User: What chemical problem does this site pose? The target is a polymerase nucleotidyl transferase domain-containing protein from the TACK group of archaea.

Target: MSFPREDLAIEIQTWKLRELLKWRDYLEILVEAVKTVFGEGAEVYVFGSAVEGKLTVDSDVDIAIVLEGPPRAFWEKSRLLSRLWKVMEEKGVPWWYPFEIDLLTKEELSLLEGAKLVRVL

Starting nanobody: QVQLVESGGGLVQAGDSLRVSCAGSGFDFRRALLGWFRQAPGKEREFVASIFGRSVTNYADSVRGRFTISRDNAESMMYLQMNSLKPEDTAVYYCAAVEDFDDLDPEEEGYDYWGQGTQVTVSS

Computed backbone of the complex, before any changes:
Amino acid sequence: MSFPREDLAIEIQTWKLRELLKWRDYLEILVEAVKTVFGEGAEVYVFGSAVEGKLTVDSDVDIAIVLEGPPRAFWEKSRLLSRLWKVMEEKGVPWWYPFEIDLLTKEELSLLEGAKLVRVL
Amino acid sequence: QVQLVESGGGLVQAGDSLRVSCAGSGFDFRRALLGWFRQAPGKEREFVASIFGRSVTNYADSVRGRFTISRDNAESMMYLQMNSLKPEDTAVYYCAAVEDFDDLDPEEEGYDYWGQGTQVTVSS
């Protein structure tokens, strides 16, 4: 027995939304990975549609990680973000999970003015 | 199968703007370090810009302030907005991607995947 194509597409979209709605569970893993990669001084904020209760199947979960000290060089930020994802995946975050992560200084955090920010670390 | 496909090249006048695009598929676009390179006739291919994540960017000195790299992970697209174009910007523009870049200098040609290029010609 085969599914009609429209039924399969609906089933896939339903599954994607279900995984997206688990974002708080995956966020707990992200927070632990941040501690592993960045140490105790990092702050973590969630913003965007997840905290506004407006998630759709195409939504991202927007994350700002605020680091102490001066702005970091491009290559350092890139390696830190890559390492963060490796640690998250080892701890069970799906590789395709739509976290969108910015590494910011406290000054750069002000660029999110107008956004609802929820601090989680 | 990994694919990178550039588009949006063309012939423009000095001082004009142009936006080139790169469509990516077959790899984890969100986790990739993405870059633009260019090659003028008779010259070696050179770094133009790179981006990791949403906003971690780097530019060659020759284009800093004129070019802007960006990406749209939902559409698996990377863009290069080129303003104040000069005849010296005439080249084939290539997009490139790499997923494991712990040892890669983003200004070097150690990227794993490359597009076929799009021609940008800037007349004086």

Reply: A binder has to cover exposed aromatic rings while also satisfying nearby acidic and basic side chains. All structures and binding outcomes here come from a model's assessment of each interface, not from measurement. Numbering runs sequentially along each chain, without an antibody scheme.

User: The first mutant combines R30I, V56M, D100Q and P106L. Binder R30 hydrogen-bonds to target W96's backbone, V56 touches F74 and K77, P106 touches F74, and D100 has no steady partner. What happens?

Reply: The set is predicted to be very harmful, leaving no reliable pose. Isoleucine cannot make arginine's hydrogen bond, which may contribute.

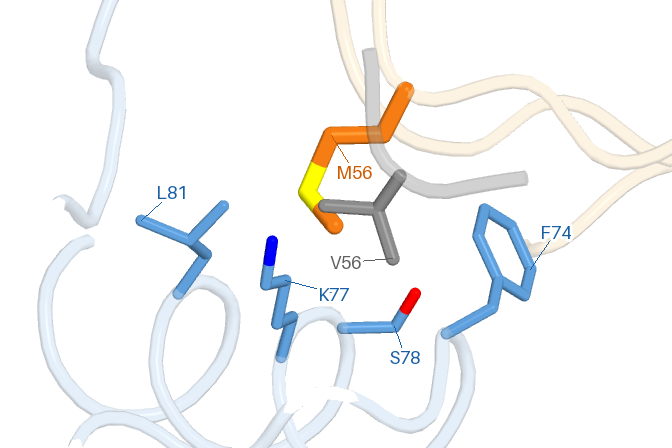
V56M beside target F74 and K77, with the old side chain gray, the new one orange and target residues blue. Throughout, dashed lines are the polar contacts of just the one model drawn; some don't hold up in repeat predictions, and the text doesn't count them.

User: What about T57V, in CDR2, where threonine only grazes target F74?

Reply: It is predicted to be helpful, and this becomes the best design so far. Valine also just grazes F74, so the contacts do not explain the gain.

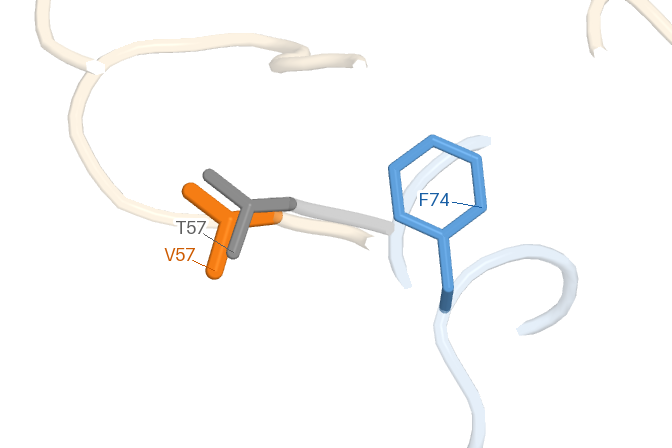
T57V near target F74.

User: Keeping V57, what does R31G do? This CDR1 arginine rests on target W85 and hydrogen-bonds to W95's backbone.

Reply: The prediction is strongly harmful, with no dependable placement. Glycine probably leaves W85 uncovered and loosens the loop.

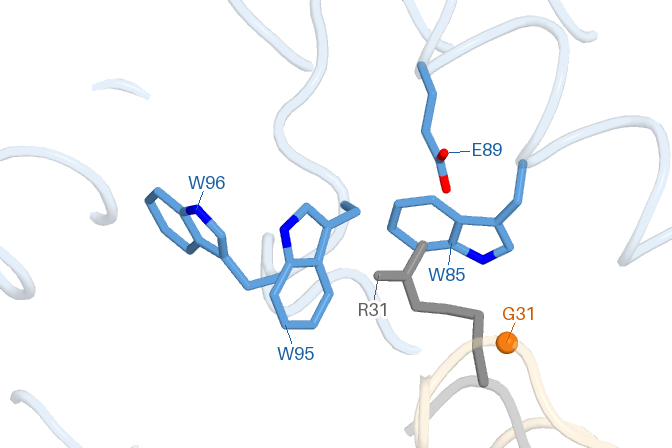
R31G with target W85 and W95.

User: Consider F52Y, R54N, S55T and D102G. Binder F52 lies against target S78, L81 and S82. R54 pairs with target D62 and D102 and contacts E100, while S55 hydrogen-bonds to target D102. The binder's own D102 pairs with K86.

Reply: Together they are predicted to be very harmful, and the pose is uncertain. Removing charges from two sets of salt bridges is a plausible cause.

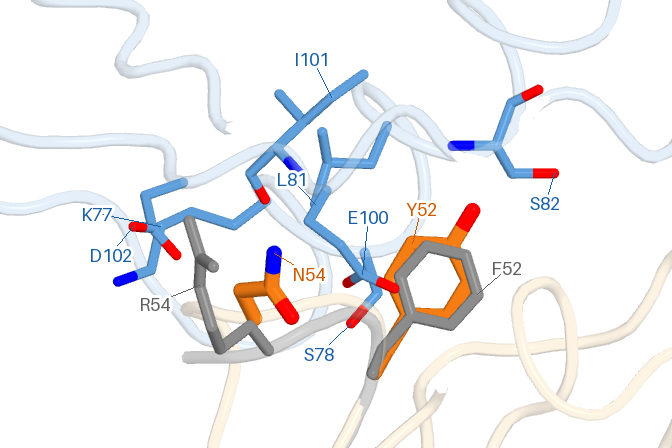
F52Y and R54N on the earlier pose, near target L81, E100 and D102.

User: And R30F, R54Y, S55A and D105L? Binder R30 now also reaches target D60, E100 and P98. R54 and S55 hold target D102, and D105 has no regular contact.

Reply: This mutant is predicted to be severely harmful and has no trustworthy pose. Aromatic rings probably cannot replace two positive charges facing an acidic patch.

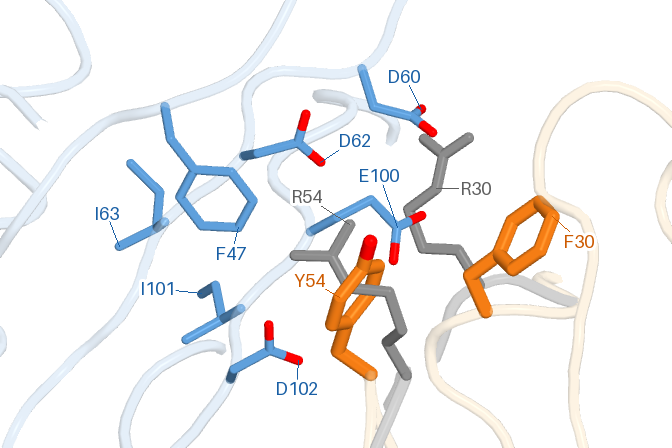
R54Y and R30F on the earlier pose, near target D60, D62 and E100.

User: How does R31T fare, replacing the arginine on target W85 and W95?

Reply: On its own it is predicted to be very harmful, with no settled pose. In this version of CDR1, arginine's long reach to the W95 backbone may matter.

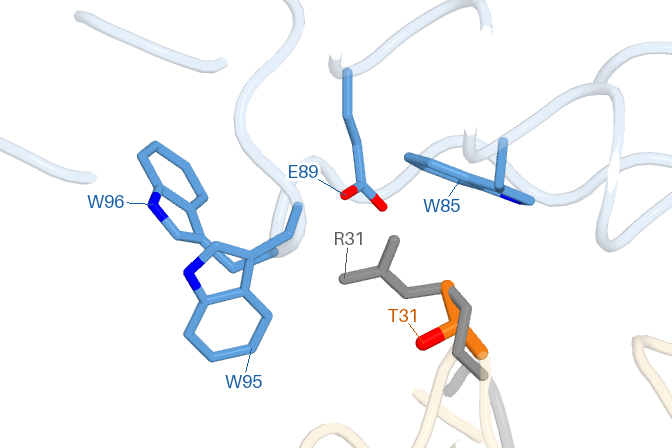
R31T with target W85 and W95.

User: Take F52Q, R54D, V57T and P106V. Binder F52 covers target L81, R54 pairs with two aspartates, and V57 and P106 brush F74 and W75, respectively.

Reply: The model finds this strongly harmful and cannot place the binder confidently. Aspartate at 54 would likely repel the target's acids, though the other changes may contribute.

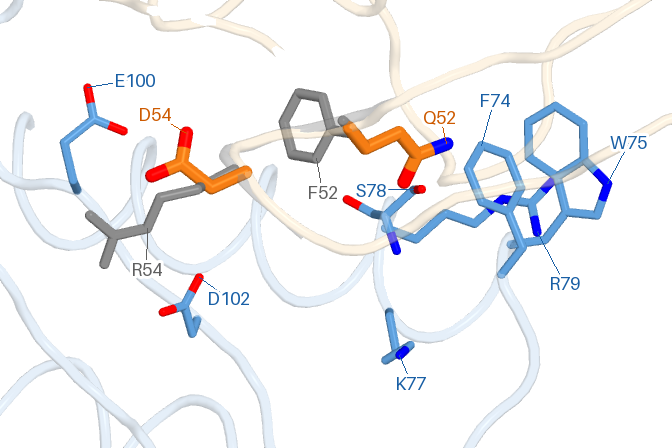
R54D and F52Q on the earlier pose, near target S78, E100 and D102.

User: What of D28W, R31P, D102G and P106D? Binder D28 touches target W95, R31 spans W85 and W95, D102 pairs with K86, and P106 skims W75.

Reply: They are predicted to be very harmful, with no reliable arrangement. Proline could distort CDR1, and glycine gives up a salt bridge.

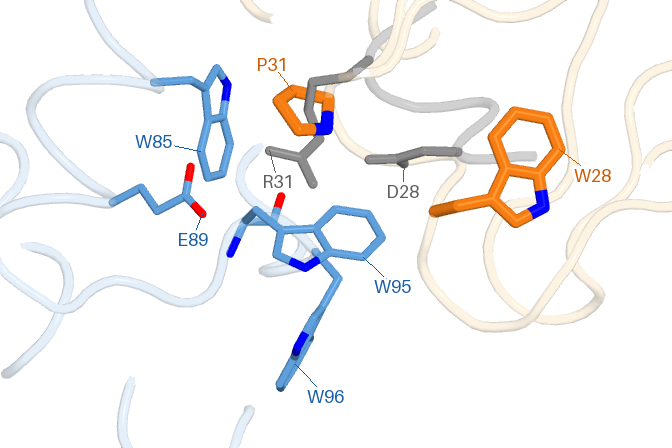
R31P and D28W near target W85 and W95.

User: Binder L33 and N58 both lean on target F74. What about L33R with N58D?

Reply: The pair is predicted to be harmful, though less so than the earlier losses, and the pose is uncertain. Charges may be poor neighbours for this nonpolar ring.

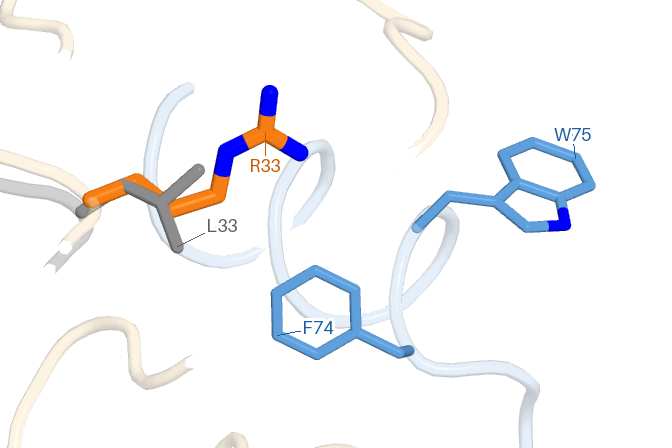
L33R beside target F74 and W75.

User: And R54K with D105K? Binder R54 holds target D62, D102 and E100, while D105 has no steady partner.

Reply: These are predicted to be helpful, giving a new best design so far. K54 pairs with target D60 instead and stays against E100, K105 brushes W75, and L33 gains contact with W75. Binder S55 and N73 lose their hydrogen bonds to target D102 and E100. Keeping a positive charge at 54 probably makes the swap tolerable, but neither change can be credited alone.

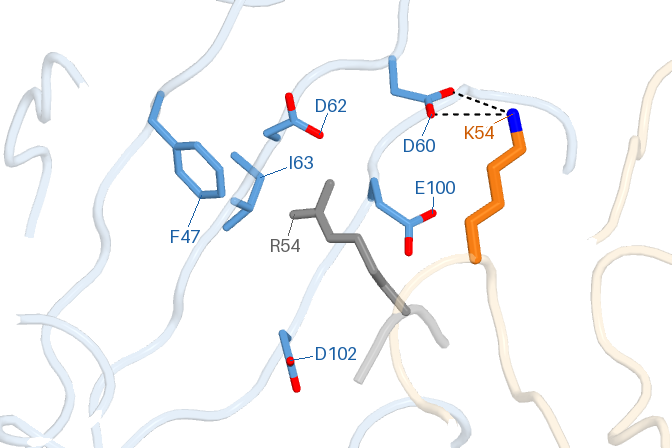
R54K among target D60, D62, E100 and D102.

User: From there, consider D28E, R31T, A32S and K54R. Binder D28 grazes target W95, R31 contacts W85 and W95, A32 has no steady contact, and K54 pairs with D60.

Reply: The combination is predicted to be very helpful and is carried forward. E28 rests on W95, despite the like charge of target E89 nearby. T31 touches W85, S32 has no steady partner, and R30 gains target Y97. R54 regains target D62 and D102, and the S55 and N73 hydrogen bonds return. Since R31T alone is predicted to be harmful, its effect seems to depend on its surroundings, perhaps on how CDR1 sits.

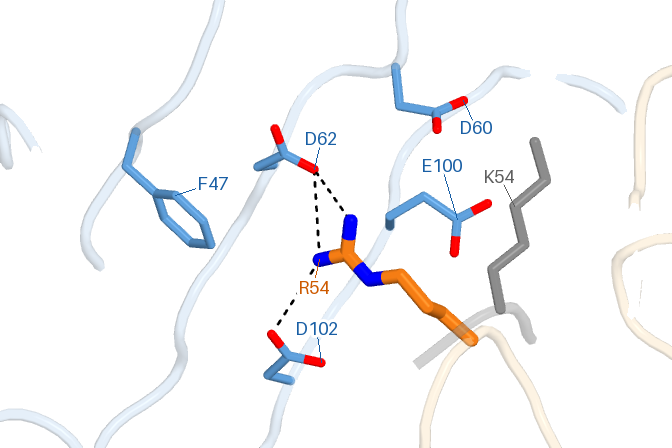
K54R among target D60, D62, E100 and D102.

User: What about E28Y, F52Y, N58L and F101H? Binder E28 touches target W95 and N58 touches F74, while F52 and F101 sit on the helix around S78 and S82.

Reply: The predicted effect is very harmful, with no convincing pose. More polar rings may fit that helix poorly.

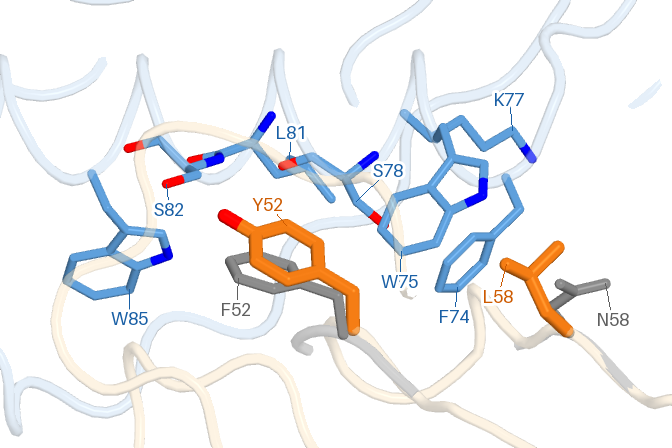
F52Y and N58L on the earlier pose, near target F74, S78 and L81.

User: And F27M, F52Q, G53E and L104V? Binder F27 skims target W95, F52 covers L81, G53 has no steady contact, and L104 meets W75.

Reply: These are predicted to be strongly harmful, leaving the placement unclear. Glutamine gives up the ring, and glutamate adds charge near the target's acids, so either might be responsible.

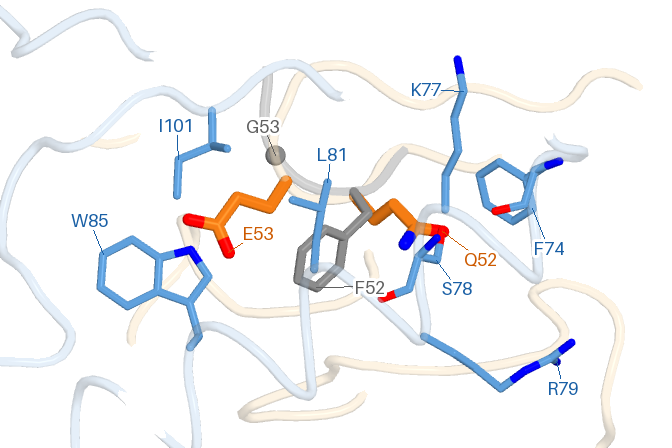
F52Q and G53E on the earlier pose, near target S78 and L81.

User: How about T31Y with V57I? Binder T31 touches target W85, and V57 grazes F74.

Reply: The prediction is very harmful, without a dependable pose. Both side chains grow, so crowding is possible.

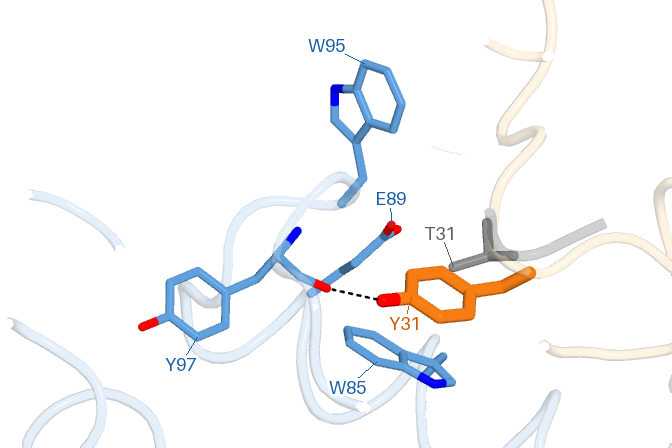
T31Y near target W85 and W95.

User: What does R30T do? Binder R30 lies along target W95 through P98, hydrogen-bonds to W96's backbone and pairs with E100.

Reply: This single change is predicted to be severely harmful, and no reliable pose remains. Threonine likely lacks the length and charge to serve both loop and acid, as do the isoleucine and phenylalanine tried earlier in combinations.

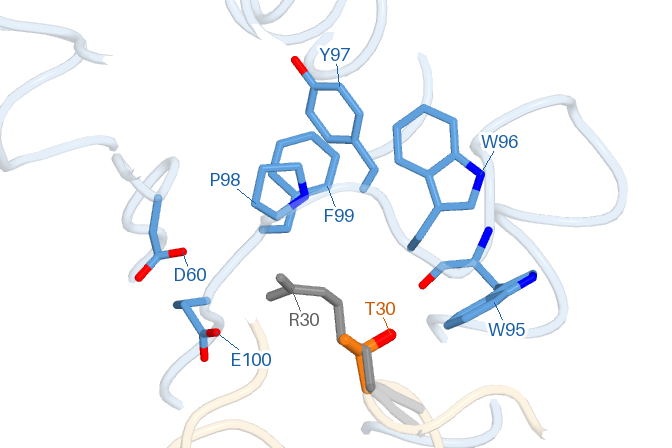
R30T on the earlier pose, beside target W96, P98 and E100.

User: And I51F, F52I, S55Y and D102W? Binder I51 brushes target F74, F52 covers L81, S55 bonds to target D102, and binder D102 pairs with K86.

Reply: The group is predicted to be very harmful, with an uncertain pose. Added bulk and lost polar contacts could both contribute.

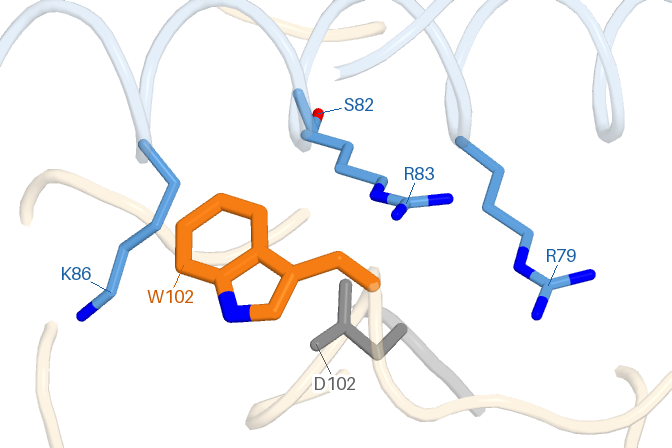
Binder D102W near target R79 and K86.

User: Which design comes out best overall?

Reply: The one carrying D28E, R31T, A32S, T57V and D105K. Its modelled interface is confident, and it is predicted to bind far better than the start.

Final design: QVQLVESGGGLVQAGDSLRVSCAGSGFEFRTSLLGWFRQAPGKEREFVASIFGRSVVNYADSVRGRFTISRDNAESMMYLQMNSLKPEDTAVYYCAAVEDFDDLKPEEEGYDYWGQGTQVTVSS

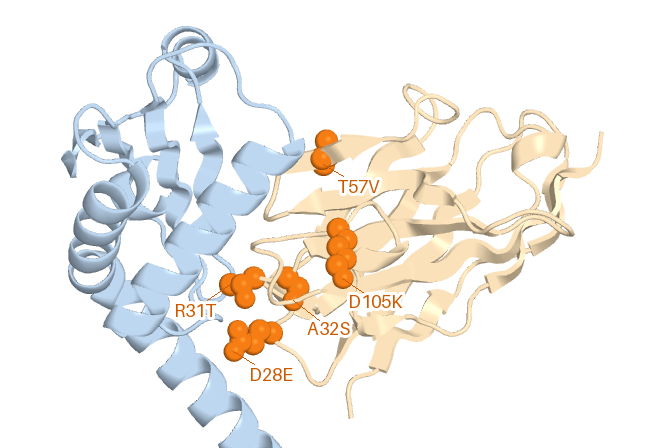
The final complex, with the target pale blue, the binder pale orange and changed side chains as orange spheres.

User: So what does this target want from a binder?

Reply: The predictions favor arginine at binder position 30, lying along the target's tryptophan loop and reaching E100. They favor a positive charge at 54 for the acidic patch, with S55 and framework N73 adding hydrogen bonds. Binder F52 and F101 cover the helix around S78 and S82, while nonpolar L33, V56 and L104 meet F74 or W75. Binder D100 and D102 pair with target K86. Valine is favored over threonine at 57, and position 31, against W85, takes arginine or threonine depending on the surrounding sequence.

The predictions argue against shortening R30, neutralizing or reversing the charge at 54, replacing F52, or placing charges against F74. Only the first is tested by a lone change, so the others are less certain.